Client: The target is the bacterial plasmid maintenance system killer protein: MDVTFRTRRLQRNFEKSERAIRQWGKDVARKYITRVTQLHAVPDFQTAGKIRAMKLHRLKGDKQGRWSIHLTGRWRLIVTEGSSEEHVVIEEVSNHYDQ

The starting antibody Fv is: VH: QVQLVQSGAEVKKPGSSVKVSCKASGGTINHFGLSWVRQAPGQGLEWMGWIMSILGETNYAQKFQGRVIITADESSNTAYMELNSLKSEDTAVYYCAKEIYRVGLKGEPPLSYLRFIWGQGTMVTVSS VL: DIVLTQTPLSLPVSLGDQASISCRSSQSLTGSSGNSYLHWYLQKPGQSPKLLIYKASNRASGVPDRFSGSGSGTDFTLKISRVEAEDLGVYFCSQTYDYRTLTFGAGTKLELK

The predicted pose of the binder on its target:
Amino acid sequence: MDVTFRTRRLQRNFEKSERAIRQWGKDVARKYITRVTQLHAVPDFQTAGKIRAMKLHRLKGDKQGRWSIHLTGRWRLIVTEGSSEEHVVIEEVSNHYDQ
Amino acid sequence: QVQLVQSGAEVKKPGSSVKVSCKASGGTINHFGLSWVRQAPGQGLEWMGWIMSILGETNYAQKFQGRVIITADESSNTAYMELNSLKSEDTAVYYCAKEIYRVGLKGEPPLSYLRFIWGQGTMVTVSS
Amino acid sequence: DIVLTQTPLSLPVSLGDQASISCRSSQSLTGSSGNSYLHWYLQKPGQSPKLLIYKASNRASGVPDRFSGSGSGTDFTLKISRVEAEDLGVYFCSQTYDYRTLTFGAGTKLELK
Repeated sequence: MDVTFRTRRLQRNFEKSERAIRQWGKDVARKYITRVTQLHAVPDFQTAGKIRAMKLHRLKGDKQGRWSIHLTGRWRLIVTEGSSEEHVVIEEVSNHYDQ
Repeated sequence: QVQLVQSGAEVKKPGSSVKVSCKASGGTINHFGLSWVRQAPGQGLEWMGWIMSILGETNYAQKFQGRVIITADESSNTAYMELNSLKSEDTAVYYCAKEIYRVGLKGEPPLSYLRFIWGQGTMVTVSS
Repeated sequence: DIVLTQTPLSLPVSLGDQASISCRSSQSLTGSSGNSYLHWYLQKPGQSPKLLIYKASNRASGVPDRFSGSGSGTDFTLKISRVEAEDLGVYFCSQTYDYRTLTFGAGTKLELK
């Protein structure tokens, strides 16, 4: 898919693992980079949904069309559809509890 | 900015093996694909294989299946291509090529596109 | 694997001529959104290939507007409106529709008559 980032910090954390590690620690940083790489490697959201480790799902009741992707533990990668089903926007990394 | 520096030129005998290195700086080799591509003198570009080490995935062109091994070492930020059972027709310049993205911010037109950064090339000569 | 067929293999020109190079794919390179995952490169003598056009029609940064790309599906064209001396070299199409392979056309040598 085409991948774009909401913020330059999200972009830099993907491009430079040491930046991501400083912000989120080693485990979250590695999962973040893995998930963004997996999104790049698939053609669309339908195919991304077949990657079980992602646990890709829409946020319940969300009006902004946000999707949640599992990182590790309580950490989630939040994404949206960009200009098409072949375009994903990396929105945020969050440790909010979804339970 | 990502840069790729390859190992130096090699002269090899038929039946031997060669291992070419590709060291990245200014970024990691782990995420996005890294391809090995060769070009025989006066010929076109020929894709040999690809690695995406963060996913633990490799793929080889059918022509090279069984002769080529592509690996990556995260600690040294270096990818390797080993070509076995060398023949005179394997004489070529060998390139590593790494995928990169450009990024856009919300509120801007998305300018996502696939780009490659190429290493300088490594000449491998196979002669008796 | 996806096969890319370039024509012509050699294109002799005079400076200032228009040039047109075709690339044909054995299967569609166009996704459901209309994006075509076909790219054009120029390789000058003694240099690594350089990206000119990505996704069929988008110029890479620093590429002059005399270069244009078009096409979709299986048929793609690179055009140079006015050939300059710096444009001489070998032009390759490549595809990333199959993200796990990087395949190339055989190349088109743009050379002086």

Consultant: All structures and binding effects here are computed predictions, not measurements.

Client: Numbering each chain sequentially, the first step is heavy-chain R102→M + light-chain S32→I. What happens?

Consultant: R102 has no stable contact, while S32 hydrogen-bonds to target E85 and E86. The pair is predicted to diminish binding. The variant cannot be placed reliably, but losing serine's hydroxyl beside two acids is a plausible cost.

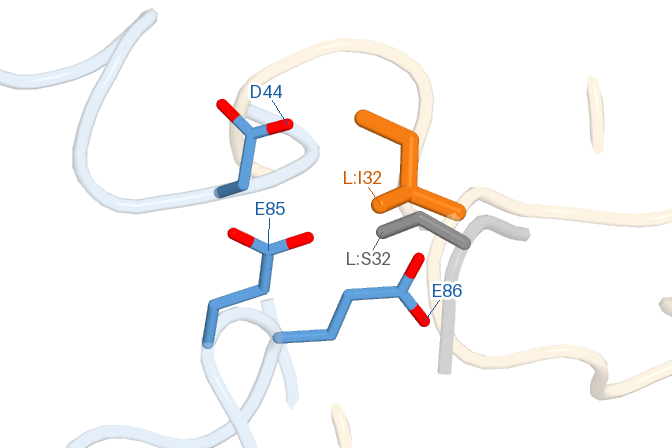
Light-chain S32→I near target D44, E85 and E86, with the old side chain gray, the new one orange and target residues blue. Each close-up shows one of several predicted models, with close polar atoms joined by dashes; some don't hold up in repeat predictions, and the text doesn't count them.

Client: And light-chain K55→Y + Y99→F?

Consultant: K55 forms a salt bridge with target D2, and Y99 rests against target A41. This variant scores below the baseline, still the starting design. Its pose is uncertain, though tyrosine cannot replace lysine's charge.

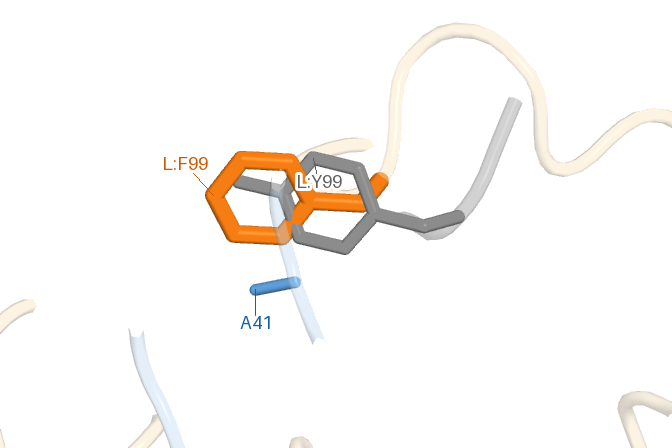
Light-chain Y99→F beside target A41.

Client: What about heavy-chain T28→R + light-chain Y99→F?

Consultant: T28 only grazes target E15, and Y99 lies against A41. The result is expected to be a weaker binder, with no dependable pose. Y99→F recurs, so its missing hydroxyl may matter, but either partner edit could be responsible.

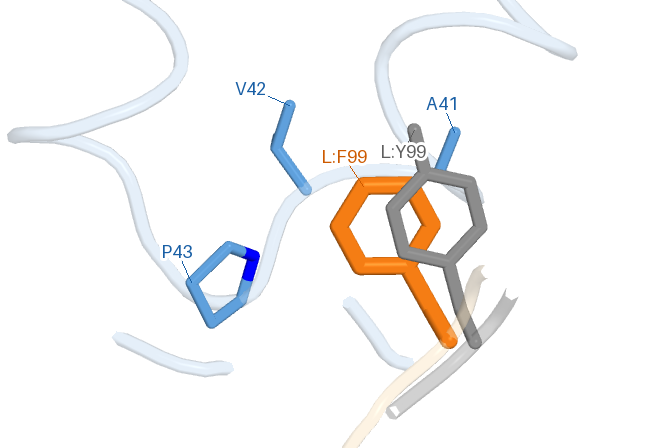
Light-chain Y99→F with target A41, V42 and P43.

Client: How does heavy-chain L55→E + K106→E fare?

Consultant: L55, in CDR-H2, leans on target T37 and Q38. K106, in CDR-H3, presses against target R6, positive against positive. The pair is predicted to boost binding and becomes the baseline. E55 forms a salt bridge with target K31. E106 hydrogen-bonds to target T4 and H87 and pairs backbones with F5. Acids probably suit these basic surroundings, though the credit cannot be divided.

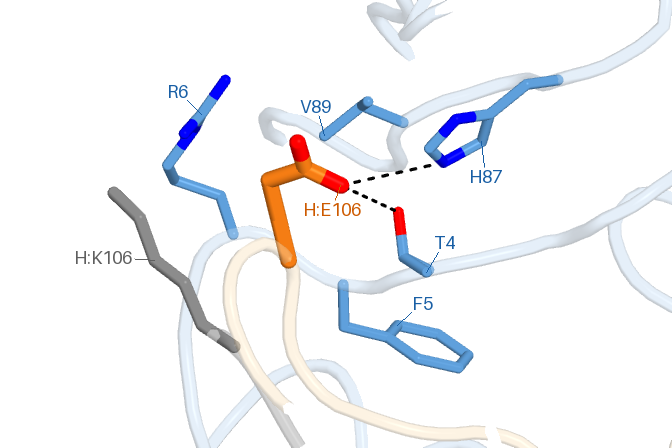
Heavy-chain K106→E among target T4, F5, R6, H87 and V89.

Client: Next, heavy-chain L105→S + light-chain G31→D?

Consultant: L105 nestles against target F5, T7 and R8, while G31 skims target E86. The variant scores far below the baseline and has no reliable pose. Serine probably gives up hydrophobic packing, and aspartate may repel E86.

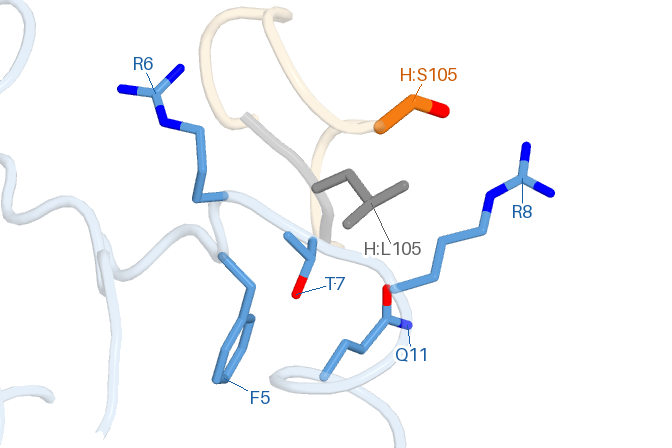
Heavy-chain L105→S with target F5, R6, T7, R8 and Q11.

Client: What of heavy-chain E108→D + R115→H?

Consultant: E108 has a salt bridge to target R8, and R115 makes no lasting contact. This is expected to be a stronger binder, so both edits join the baseline. Neither new residue holds the target, although heavy-chain E99 gains packing against target H40. The contacts do not really explain the gain.

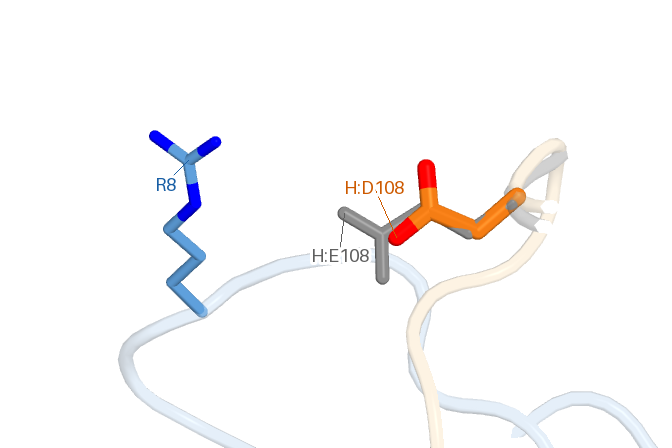
Heavy-chain E108→D near target R8.

Client: And light-chain S32→A + K55→V?

Consultant: S32 hydrogen-bonds to target E85 and E86, and K55 pairs with D2. Together the edits are predicted to diminish binding sharply. The pose is unresolved, but both remove groups that complement target acids, a likely penalty.

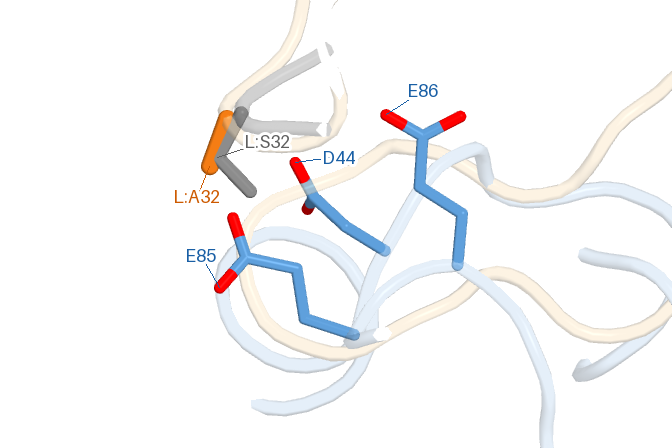
Light-chain S32→A near target D44, E85 and E86.

Client: How about heavy-chain Y101→D + light-chain Y97→H?

Consultant: Y101 lies against target H40, and Y97 brushes target P43. The variant scores below the baseline. D101 hardly reaches H40, H97 stays marginal, and heavy-chain E99 and E106 lose their hydrogen bonds to target H40 and H87. The ring at 101 may help seat CDR-H3.

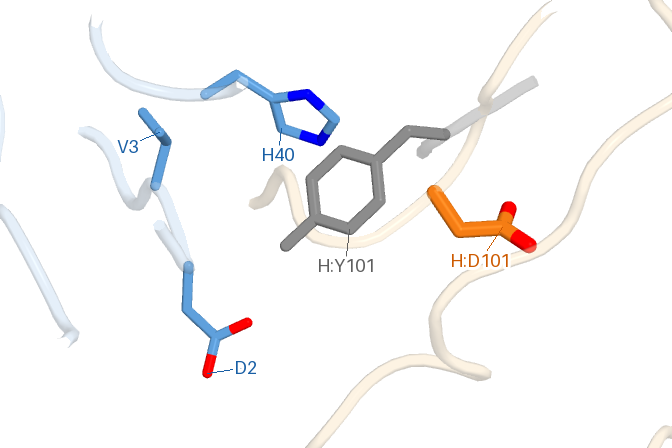
Heavy-chain Y101→D with target D2, V3 and H40.

Client: Then heavy-chain L105→T + light-chain N35→Q?

Consultant: L105 contacts target F5, T7, R8 and Q11, while N35 hydrogen-bonds to target E86. This is expected to be a much weaker binder, without a trustworthy pose. Threonine, like serine, may be too small and polar at 105, and glutamine's extra length could misplace the amide.

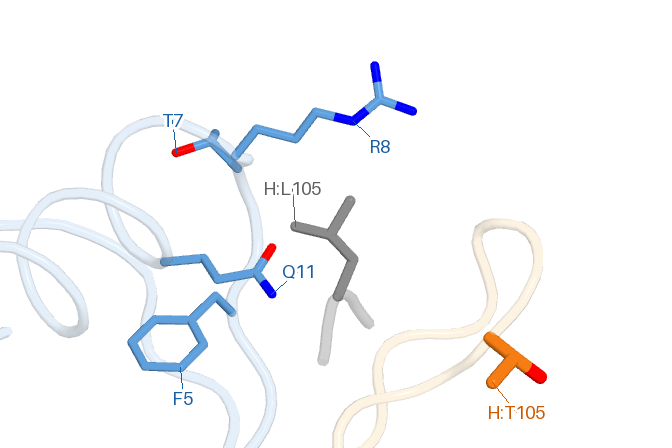
Heavy-chain L105→T among target F5, T7, R8 and Q11.

Client: What does heavy-chain E55→L + light-chain T101→P do?

Consultant: E55 touches target R30 and forms the salt bridge with K31; T101 has no persistent contact. The pair scores far below the baseline, and its placement is unclear. Restoring leucine removes the charge pairing, while proline might distort CDR-L3.

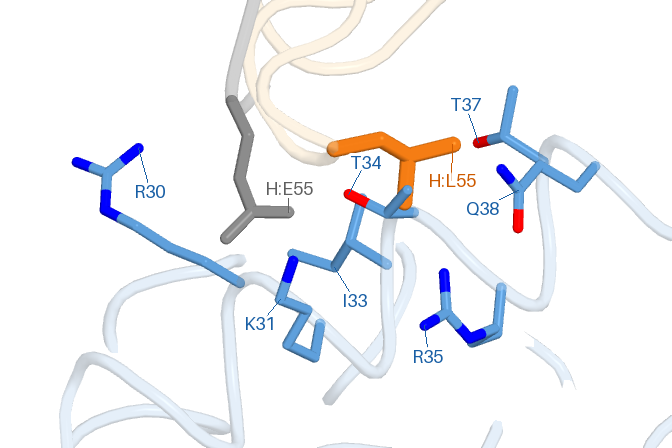
Heavy-chain E55→L beside target R30, K31, I33, T34, R35, T37 and Q38.

Client: And light-chain S33→K + D98→E?

Consultant: S33 hydrogen-bonds to target E86 through both side chain and backbone, whereas D98 has no regular contact. These edits are predicted to boost binding greatly and enter the baseline. K33 keeps the backbone bond and lies along target S84, E85 and E86, while light-chain G34 gains a backbone bond to E86. E98 stays off the target. A long, positive side chain plausibly suits this acidic loop, though no salt bridge appears and the lysine is not assessed alone.

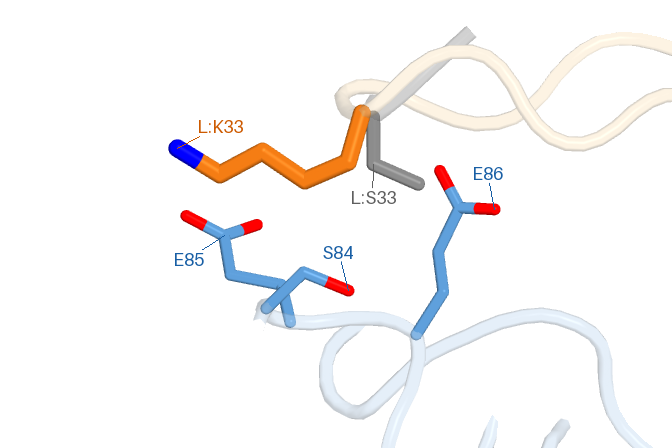
Light-chain S33→K with target S84, E85 and E86.

Client: What about heavy-chain I54→G + E55→I?

Consultant: I54 sits against target R30 and I33, its backbone bonded to R30. E55 engages target K31 and T34. The variant is expected to be a far weaker binder. No pose is convincing, but glycine presumably sacrifices packing, and isoleucine cannot pair with K31.

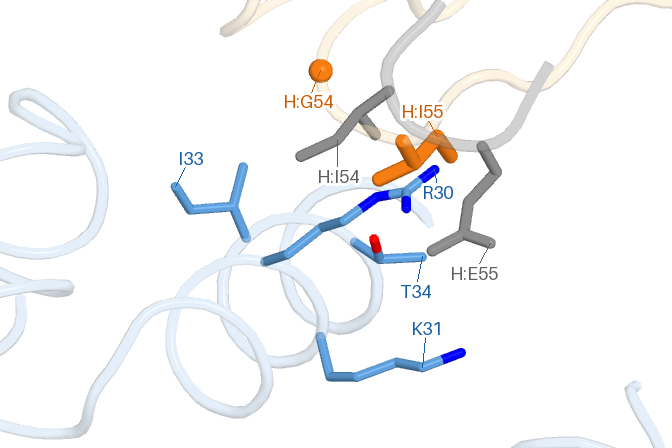
Heavy-chain I54→G + E55→I near target R30, K31, I33 and T34.

Client: How does light-chain G34→P + T96→R do?

Consultant: G34's backbone hydrogen-bonds to target E86, and T96 just reaches A41. This scores below the baseline. R96 remains peripheral, P34 loses contact, and neighboring K33 and N35 lose their backbone bonds to E86. Proline lacks a backbone NH and probably reshapes the loop too.

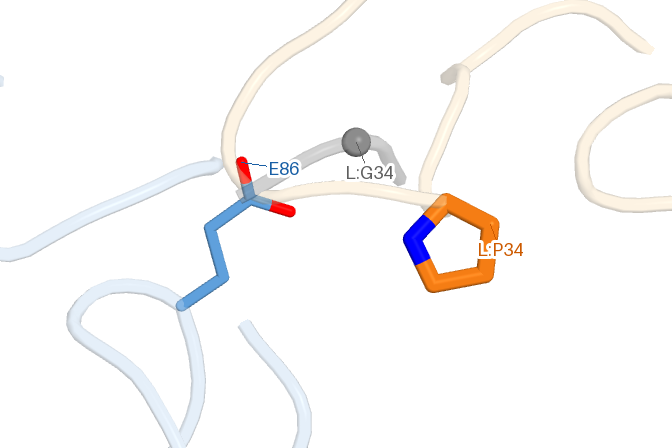
Light-chain G34→P beside target E86.

Client: And heavy-chain I54→V + G104→E?

Consultant: I54 contacts target R30 and I33, while G104 pairs its backbone with target F5. The edits are predicted to diminish binding substantially. V54 keeps R30 but misses I33, and E104 loses the F5 bond. Valine may be too short, and the close backbone pairing may leave no room for a side chain.

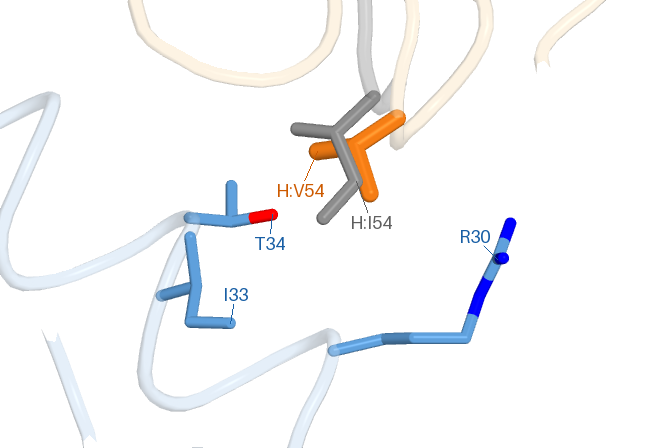
Heavy-chain I54→V with target R30, I33 and T34.

Client: What of heavy-chain Y101→R + light-chain S32→N?

Consultant: Y101 rests on target H40 and hydrogen-bonds to its backbone; S32 bonds to E85 and E86. The variant scores far below the baseline. R101 still touches H40 but lacks the bond, N32 disengages, and light-chain N35 loses contacts with E86. Polarity alone seems insufficient at 32, where serine's small size may also count.

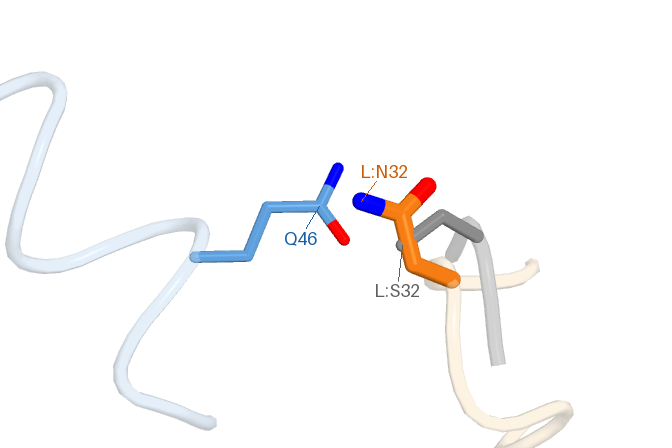
Light-chain S32→N with target Q46.

Client: And heavy-chain M52→N + light-chain K33→Q?

Consultant: M52 spreads across target T34, T37 and Q38, and K33 runs along S84, E85 and E86. This is expected to be a much weaker binder, with a doubtful pose. Asparagine offers less hydrophobic surface and glutamine drops the positive charge, so either could contribute.

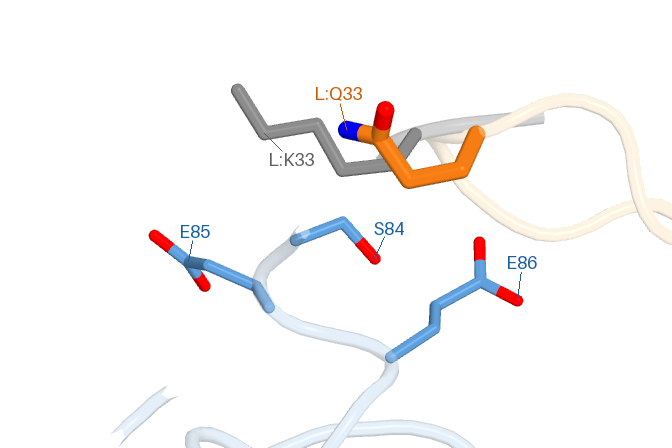
Light-chain K33→Q beside target S84, E85 and E86.

Client: Which design comes out best?

Consultant: The one carrying heavy-chain L55→E + K106→E + E108→D + R115→H and light-chain S33→K + D98→E. It scores far above the start, and its predicted interface is confident.

Its sequence is: VH: QVQLVQSGAEVKKPGSSVKVSCKASGGTINHFGLSWVRQAPGQGLEWMGWIMSIEGETNYAQKFQGRVIITADESSNTAYMELNSLKSEDTAVYYCAKEIYRVGLEGDPPLSYLHFIWGQGTMVTVSS VL: DIVLTQTPLSLPVSLGDQASISCRSSQSLTGSKGNSYLHWYLQKPGQSPKLLIYKASNRASGVPDRFSGSGSGTDFTLKISRVEAEDLGVYFCSQTYEYRTLTFGAGTKLELK

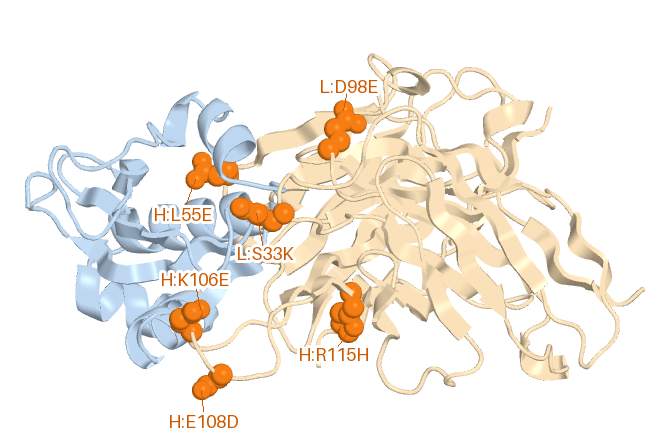
The whole final complex, with the target pale blue, the binder pale orange and side chains that differ from the start as orange spheres.

Client: So what does this target want from a binder?

Consultant: Since edits come in pairs, preferences at single positions are inferences. The predictions favor matching local charge: heavy-chain E55 by target K31, heavy-chain E106 near R6 and bonded to T4 and H87, light-chain K55 by D2, and light-chain K33 along the acidic S84 to E86 loop. That loop also appears to want light-chain S32, G34 and N35 as compact hydrogen-bonding partners.

They favor sizeable hydrophobic side chains at heavy-chain M52 and I54 against the target's R30 to Q38 helix, and at L105 against F5, T7 and R8. Tyrosines seem to suit heavy-chain 101, by target H40, and light-chain 99, by A41, while glycine at heavy-chain 104 allows backbone pairing with F5.

The predictions argue against shrinking those hydrophobic residues, removing the matched charges, placing like charges together, or putting proline where the backbone holds target E86.